The target is a bacterial DUF4258 domain-containing protein, or possibly one domain of it: MKPTVDGERIRAAVRQGRLQWHQHALERCLERGISREEIVDVLVKGEIIEVYGQDKPYPSCLMLYVAREVLHVIAALDDDAGICHVITAYRPDLEHFEPGFRKRRK

The starting binder is a nanobody, numbered sequentially along its chain: QVQLAESGGGLVQPGGSLRLSCSASGGSERIIELGWYRQAPGKQRELVASIFIFPFGGTNYADSVKGRFTISRDNVEKRVYLEMNNLKPEDTAVYYCNAWTFVGSYWGQGTQVTVSS

Folding the sequences together gives this model.
């Protein structure tokens, strides 16, 4: 049984320069005022708070990091190639998440 | 693979309202974000509004439509809507639904919105 996504493998991919940016994701992050450096900080220093093991073509996860502000990043892991794909990033809000931004409101 | 169909366009007077609908079908990939773009004659296609389908329903709007347009989705995430209020002549364009998946971007055929006296 193959692991779906884990933080060590994401961090390894980033450290090895195997981070894939997609133009649509970058455009949305620019519109939201979220830099590539901030996204990398989430991938390296952040915590996985949800795992989406059935996502195609690769399993994905939601990561959280708190620095000056709280950021969420969705990343997918092509584990066979050791490539981490940045899917999107955003600032979570209290309309959709509980305080601490780790649990969704119902 | 993902197919999008728009509906709800038409002719409306300034200050009026329209509701656009987009249905998504086909494809095995998770749709991450659905959006509405528009293209007026002789102009570039521009983003109007988008909504996360996954992981939650966060929204984004062009400055020109904030407070007038609302993007939403149904509970089963098979449709997305654009409620357009207080319409202005400059909103006249062909409106396109767009789906973003991890693999690629898919477009509908477009629906005409015309705002004229």
């Amino acid at each position: 049984m193959k692991p779906t996504v884990d933080g060590e493998r994401i961090r390894a991919a980033v450290r090895q320069g195997r981070l894939q940016w997609h133009q649509h994701a970058l455009e949305r992050c620019l519109e939201r005022g979220i830099s590539r450096e901030e996204i990398v900080d989430v991938l390296v220093k952040g915590e996985i708070i949800e795992v989406y093991g059935q996502d195609k073509p690769y399993p994905s996860c939601l990561m959280l990091y708190v620095a000056r502000e709280v950021l969420h990043v969705i990343a997918a892991l092509d584990d066979d190639a050791g490539i981490c794909h940045v899917i999107t990033a955003y600032r979570p809000d209290l309309e959709h998440f509980e305080p601490g931004f780790r649990k969704r409101r119902k | 693979q993902v197919q999008l169909a728009e509906s709800g366009g038409g002719l409306v007077q300034p200050g009026g309202s329209l509701r656009l609908s987009c249905s998504a079908s086909g494809g095995s990939e998770r749709i991450i974000e659905l959006g509405w773009y528009r293209q007026a004659p002789g102009k570039q296609r521009e983003l109007v509004a988008s909504i996360f389908i996954f992981p939650f329903g966060g929204t984004n709007y062009a400055d020109s439509v904030k407070g007038r347009f609302t993007i939403s989705r149904d509970n089963v995430e098979k449709r997305v809507y654009l409620e357009m209020n207080n319409l202005k002549p400059e909103d006249t364009a062909v409106y396109y639904c767009n789906a973003w998946t991890f693999v690629g971007s898919y477009w509908g055929q477009g629906t005409q919105v015309t705002v004229s006296s």

The target's site combines a polar helical patch (H24, R28, E31, R32), strands carrying Y52, I74, I87 and Y90, and loops around P57 and H96. The binder's CDR2 lies across the strands and reaches the H96 loop, while CDR3 meets H24, P57 and I87. CDR1 makes salt bridges to the target's D55, R28 and R32. All the complexes here are models, and every binding outcome is a prediction drawn from them.

## Round 1: P55G

P55G, in CDR2, is predicted to be harmless, ranking about level with the start. Proline rests on the target's I74 and Y90, and its backbone hydrogen-bonds to R104, whereas glycine only grazes H96 and R104. The contacts do not explain why this costs so little. With no gain, proline stays.

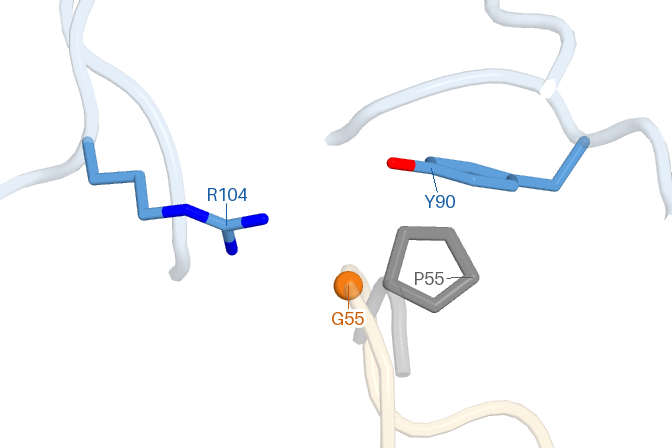
P55G near the target's Y90 and R104, with the old side chain gray, the new one orange and target residues blue. The close-ups each come from a single predicted structure, whose polar contacts are dashed; a bond that most other predictions lack is treated as absent in the text.

## Round 2: W100Y

W100Y ranks higher and is carried forward. In CDR3, tryptophan packs against the target's H24. Tyrosine keeps that contact, adds packing on I87, and hydrogen-bonds to H22 and the I87 backbone. A slimmer ring tipped with a hydroxyl seems to suit a spot offering both nonpolar surface and polar partners.

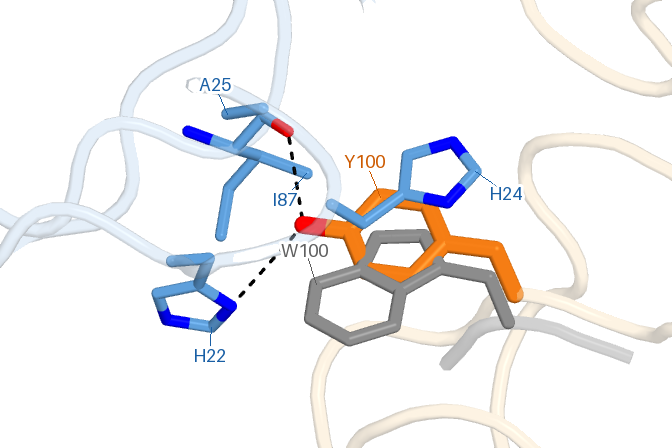
W100Y with the target's H22, H24, A25 and I87.

## Round 3: S50Y

S50Y leaves the ranking about where it was and is not kept. This CDR2 serine hardly reaches the target's R28, while tyrosine lies against it and hydrogen-bonds to R32. The binder's L47 loses its own contact with R28, so the ring may simply trade one interaction for another.

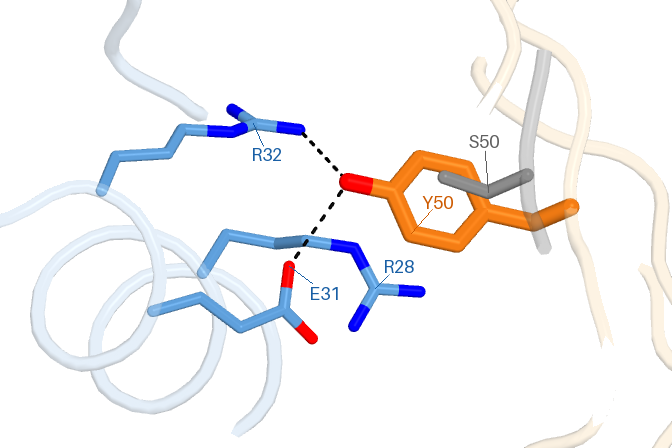
S50Y with the target's R28, E31 and R32.

## Round 4: G58H

G58H, in CDR2, is predicted to be harmful, and glycine stays. Glycine brushes the target's H96, and histidine merely brushes D93 instead. Elsewhere, the salt bridge from the binder's E33 to the target's R32 disappears. The polar ring apparently disturbs the interface without finding a firm partner.

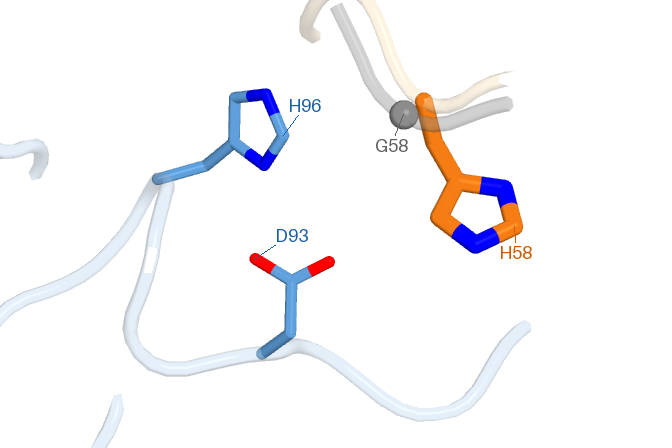
G58H with the target's D93 and H96.

## Round 5: Y100V

With Y100V the design ranks lower, so tyrosine remains. Valine still touches the target's H24 but gives up the I87 packing and both hydrogen bonds, as one would expect of a short side chain with no hydroxyl.

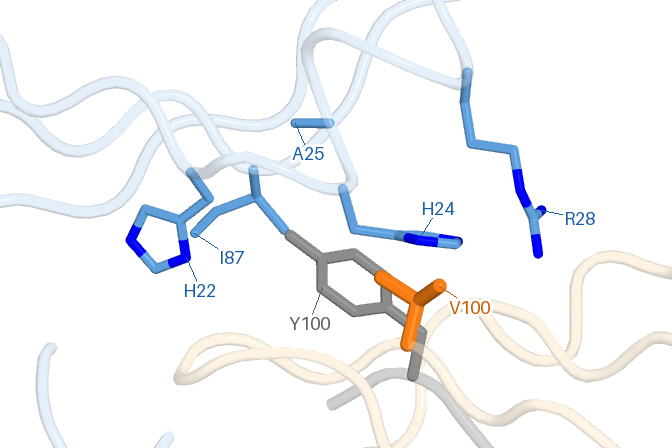
Y100V with the target's H22, H24, A25, R28 and I87.

## Round 6: V103L

V103L is predicted to be helpful and joins the best design so far. This CDR3 valine packs on the target's P57, yet leucine only skims P57 and H24, so any benefit is probably indirect. The binder's N98 gains a hydrogen bond to the target's R28, and Y100 settles against A25 and R28 while releasing its bond to H22.

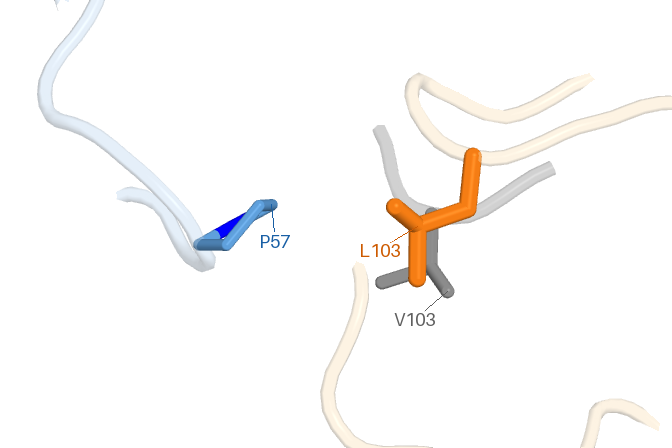
V103L beside the target's P57.

## Round 7: F54V+Y100L

Together, F54V+Y100L rank lower, and neither is kept. In CDR2, phenylalanine packs on the target's Y52, whereas valine makes only glancing contact with I74. Leucine at 100 holds on to the target's A25 and R28 but loses H24, T88 and the hydrogen bond to the I87 backbone. Either lost ring could be responsible.

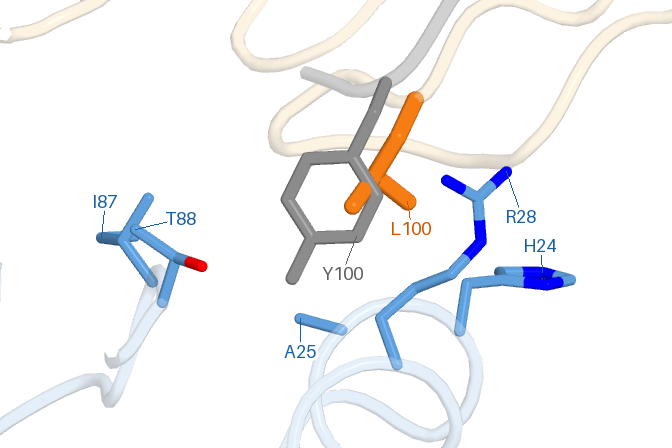
Y100L with the target's H24, A25, R28, I87 and T88.

## Round 8: G57R

The CDR2 change G57R is predicted to be harmful and is dropped. Glycine sits at the edge of contact with the target's H96. Arginine hydrogen-bonds to that residue, but through its backbone, leaving the long side chain without a steady target partner. The contacts alone do not account for the decline.

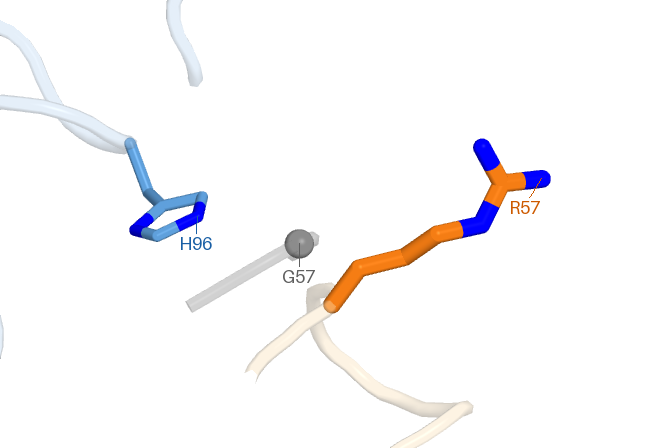
G57R beside the target's H96.

## Round 9: G58L

G58L ranks higher and is adopted. Where glycine scarcely meets the target's H96, leucine reaches Y90 and packs against it. A flexible aliphatic side chain plausibly covers this aromatic surface in a way that histidine does not.

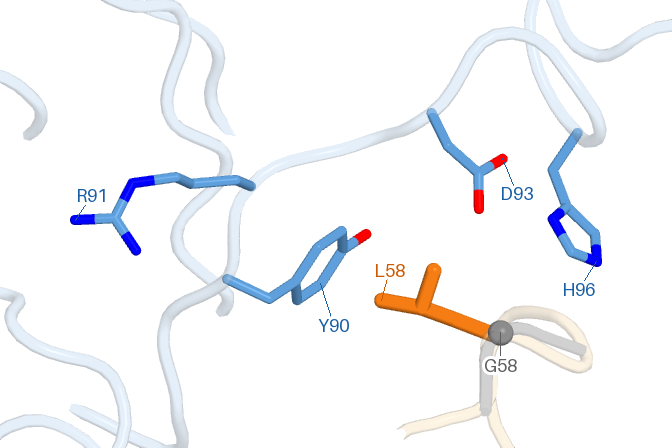
G58L with the target's Y90, R91, D93 and H96.

## Round 10: E29F+F56V

The pair E29F+F56V is predicted to be helpful, and both changes go forward. In CDR1, glutamate has no lasting target contact, while phenylalanine lies on the target's K56 and P57. In CDR2, valine keeps the old ring's contacts with the target's H96, F97 and R104 but leaves Y90, which the binder's P55 now touches. New nonpolar packing in CDR1 and a roomier CDR2 are both plausible causes, and this round cannot separate them.

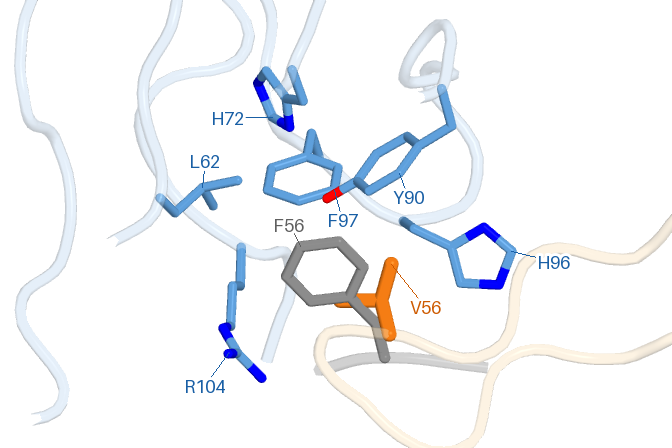
F56V with the target's L62, H72, Y90, H96, F97 and R104.

## Round 11: F54I

F54I ranks far lower, and phenylalanine is retained. The ring spans the target's Y52 and I74, but isoleucine reaches only I74. Valine also misses Y52 in round 7, which suggests that this position needs aromatic reach as well as hydrophobicity.

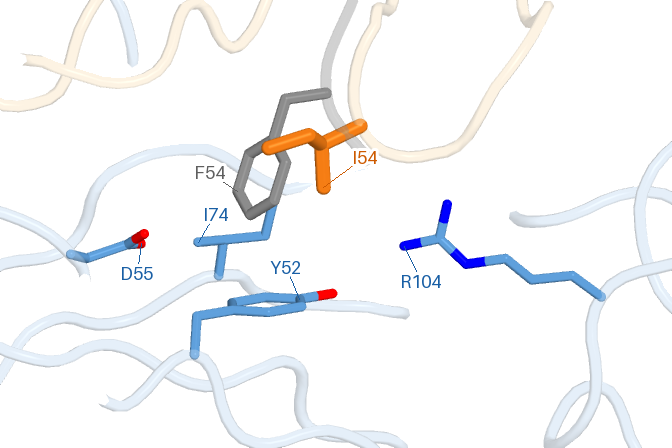
F54I with the target's Y52, D55, I74 and R104.

## Round 12: F52L

F52L is predicted to be harmful and is set aside. This CDR2 phenylalanine covers the target's R32, T88 and Y90, and leucine keeps only Y90. A broad, flat face seems necessary to bridge helix and strand, and it may also suit the arginine's planar charged group.

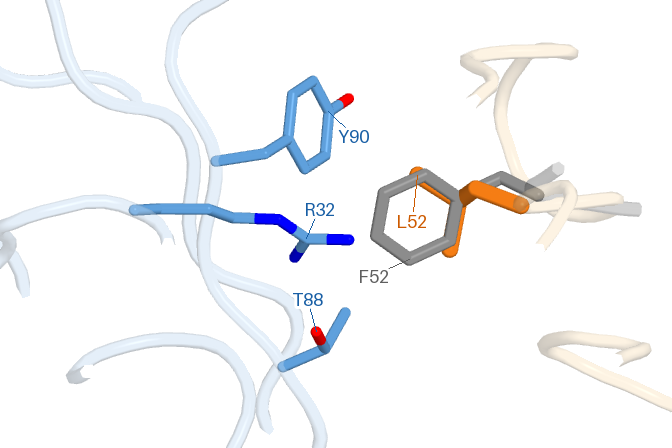
F52L with the target's R32, T88 and Y90.

## Round 13: L58Y

L58Y falls far lower in the ranking, so leucine stays. In the best design so far, leucine packs on the target's Y90, D93 and H96. Tyrosine keeps all three and adds hydrogen bonds to D93, including its backbone. However, the binder's G57 loses its backbone hydrogen bond to H96, and V56 parts from R104. The larger ring may be pushing its own loop out of place.

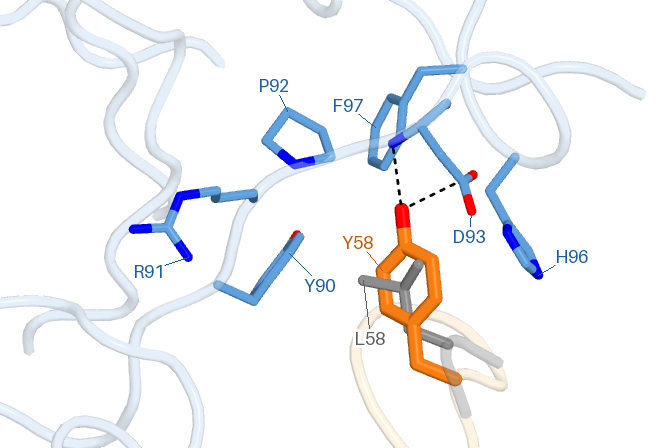
L58Y with the target's Y90, R91, P92, D93, H96 and F97.

## Round 14: G57H

G57H is predicted to be very harmful and is not kept. By this stage glycine makes a backbone hydrogen bond to the target's H96. Histidine hardly touches that residue, and the binder's V56 again comes off R104. Since arginine also ranks lower here, the loop may depend on glycine's small size or backbone freedom.

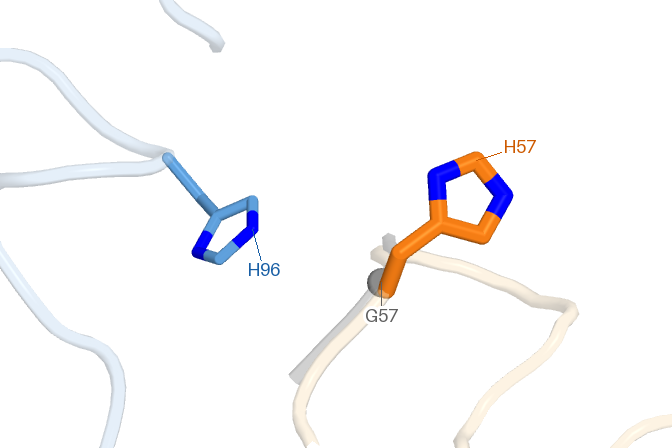
G57H beside the target's H96.

## Round 15: Y100W

Going back to tryptophan with Y100W ranks lower, and tyrosine stays. Contact with the target's H24 survives, but the packing on I87 and the hydrogen bond to its backbone both go. This mirrors round 2, now in a design with several other changes.

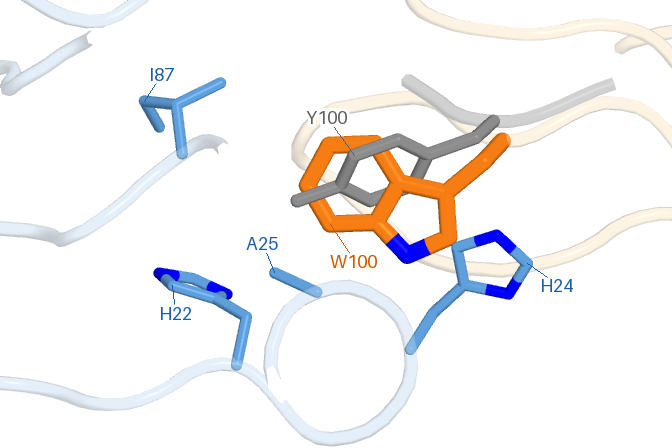
Y100W with the target's H22, H24, A25 and I87.

## Round 16: L58F

L58F also ranks far lower, leaving leucine in place. Phenylalanine keeps leucine's three target partners and adds P92, yet the binder loses the same G57 and V56 contacts as with tyrosine. That points to the ring's bulk or shape, rather than tyrosine's hydroxyl, as the likely problem.

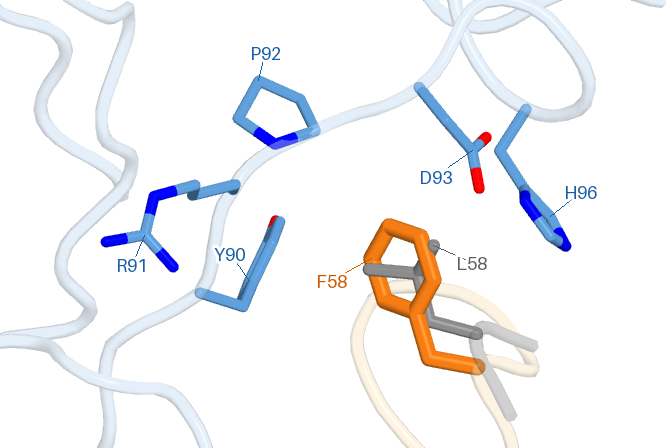
L58F with the target's Y90, R91, P92, D93 and H96.

## What the target wants

The best design overall carries E29F+F56V+G58L+W100Y+V103L. It ranks far higher than the start, and its interface is modeled with confidence: QVQLAESGGGLVQPGGSLRLSCSASGGSFRIIELGWYRQAPGKQRELVASIFIFPVGLTNYADSVKGRFTISRDNVEKRVYLEMNNLKPEDTAVYYCNAYTFLGSYWGQGTQVTVSS

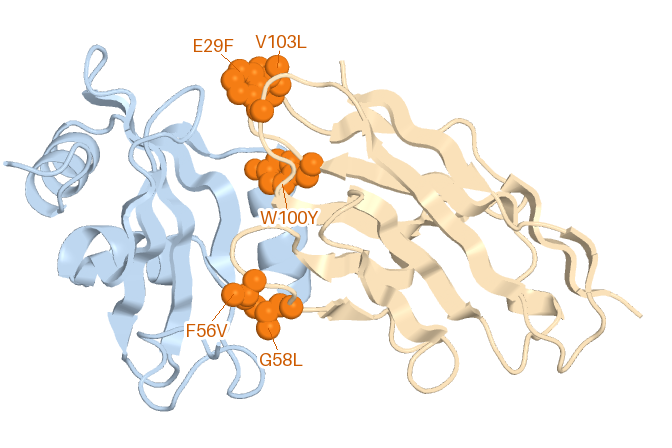
The whole final complex, with the target pale blue, the binder pale orange and side chains that differ from the start as orange spheres.

The predictions favor aromatic rings at three binder positions: F52 across the target's R32, T88 and Y90, F54 against Y52 and I74, and Y100 between H24 and I87. Of the residues tried at 100, only tyrosine hydrogen-bonds to the I87 backbone. Beside the target's H96 loop, they favor glycine at binder position 57 and leucine at 58. F29 and V56 are supported only as a pair, and L103 seems to help indirectly.

The binder's I32 and F102 add packing on the target's I87, with F102 also covering P57, Y58 and H85. Its R30 and E33 form salt bridges to the target's D55 and R32, and framework Y37 hydrogen-bonds to R28. These five positions are never varied, so their preferences remain open.

The predictions argue against aliphatic replacements for the rings at 52, 54 and 100, tryptophan at 100, large side chains at 57, and rings at 58, even when those rings make extra contacts.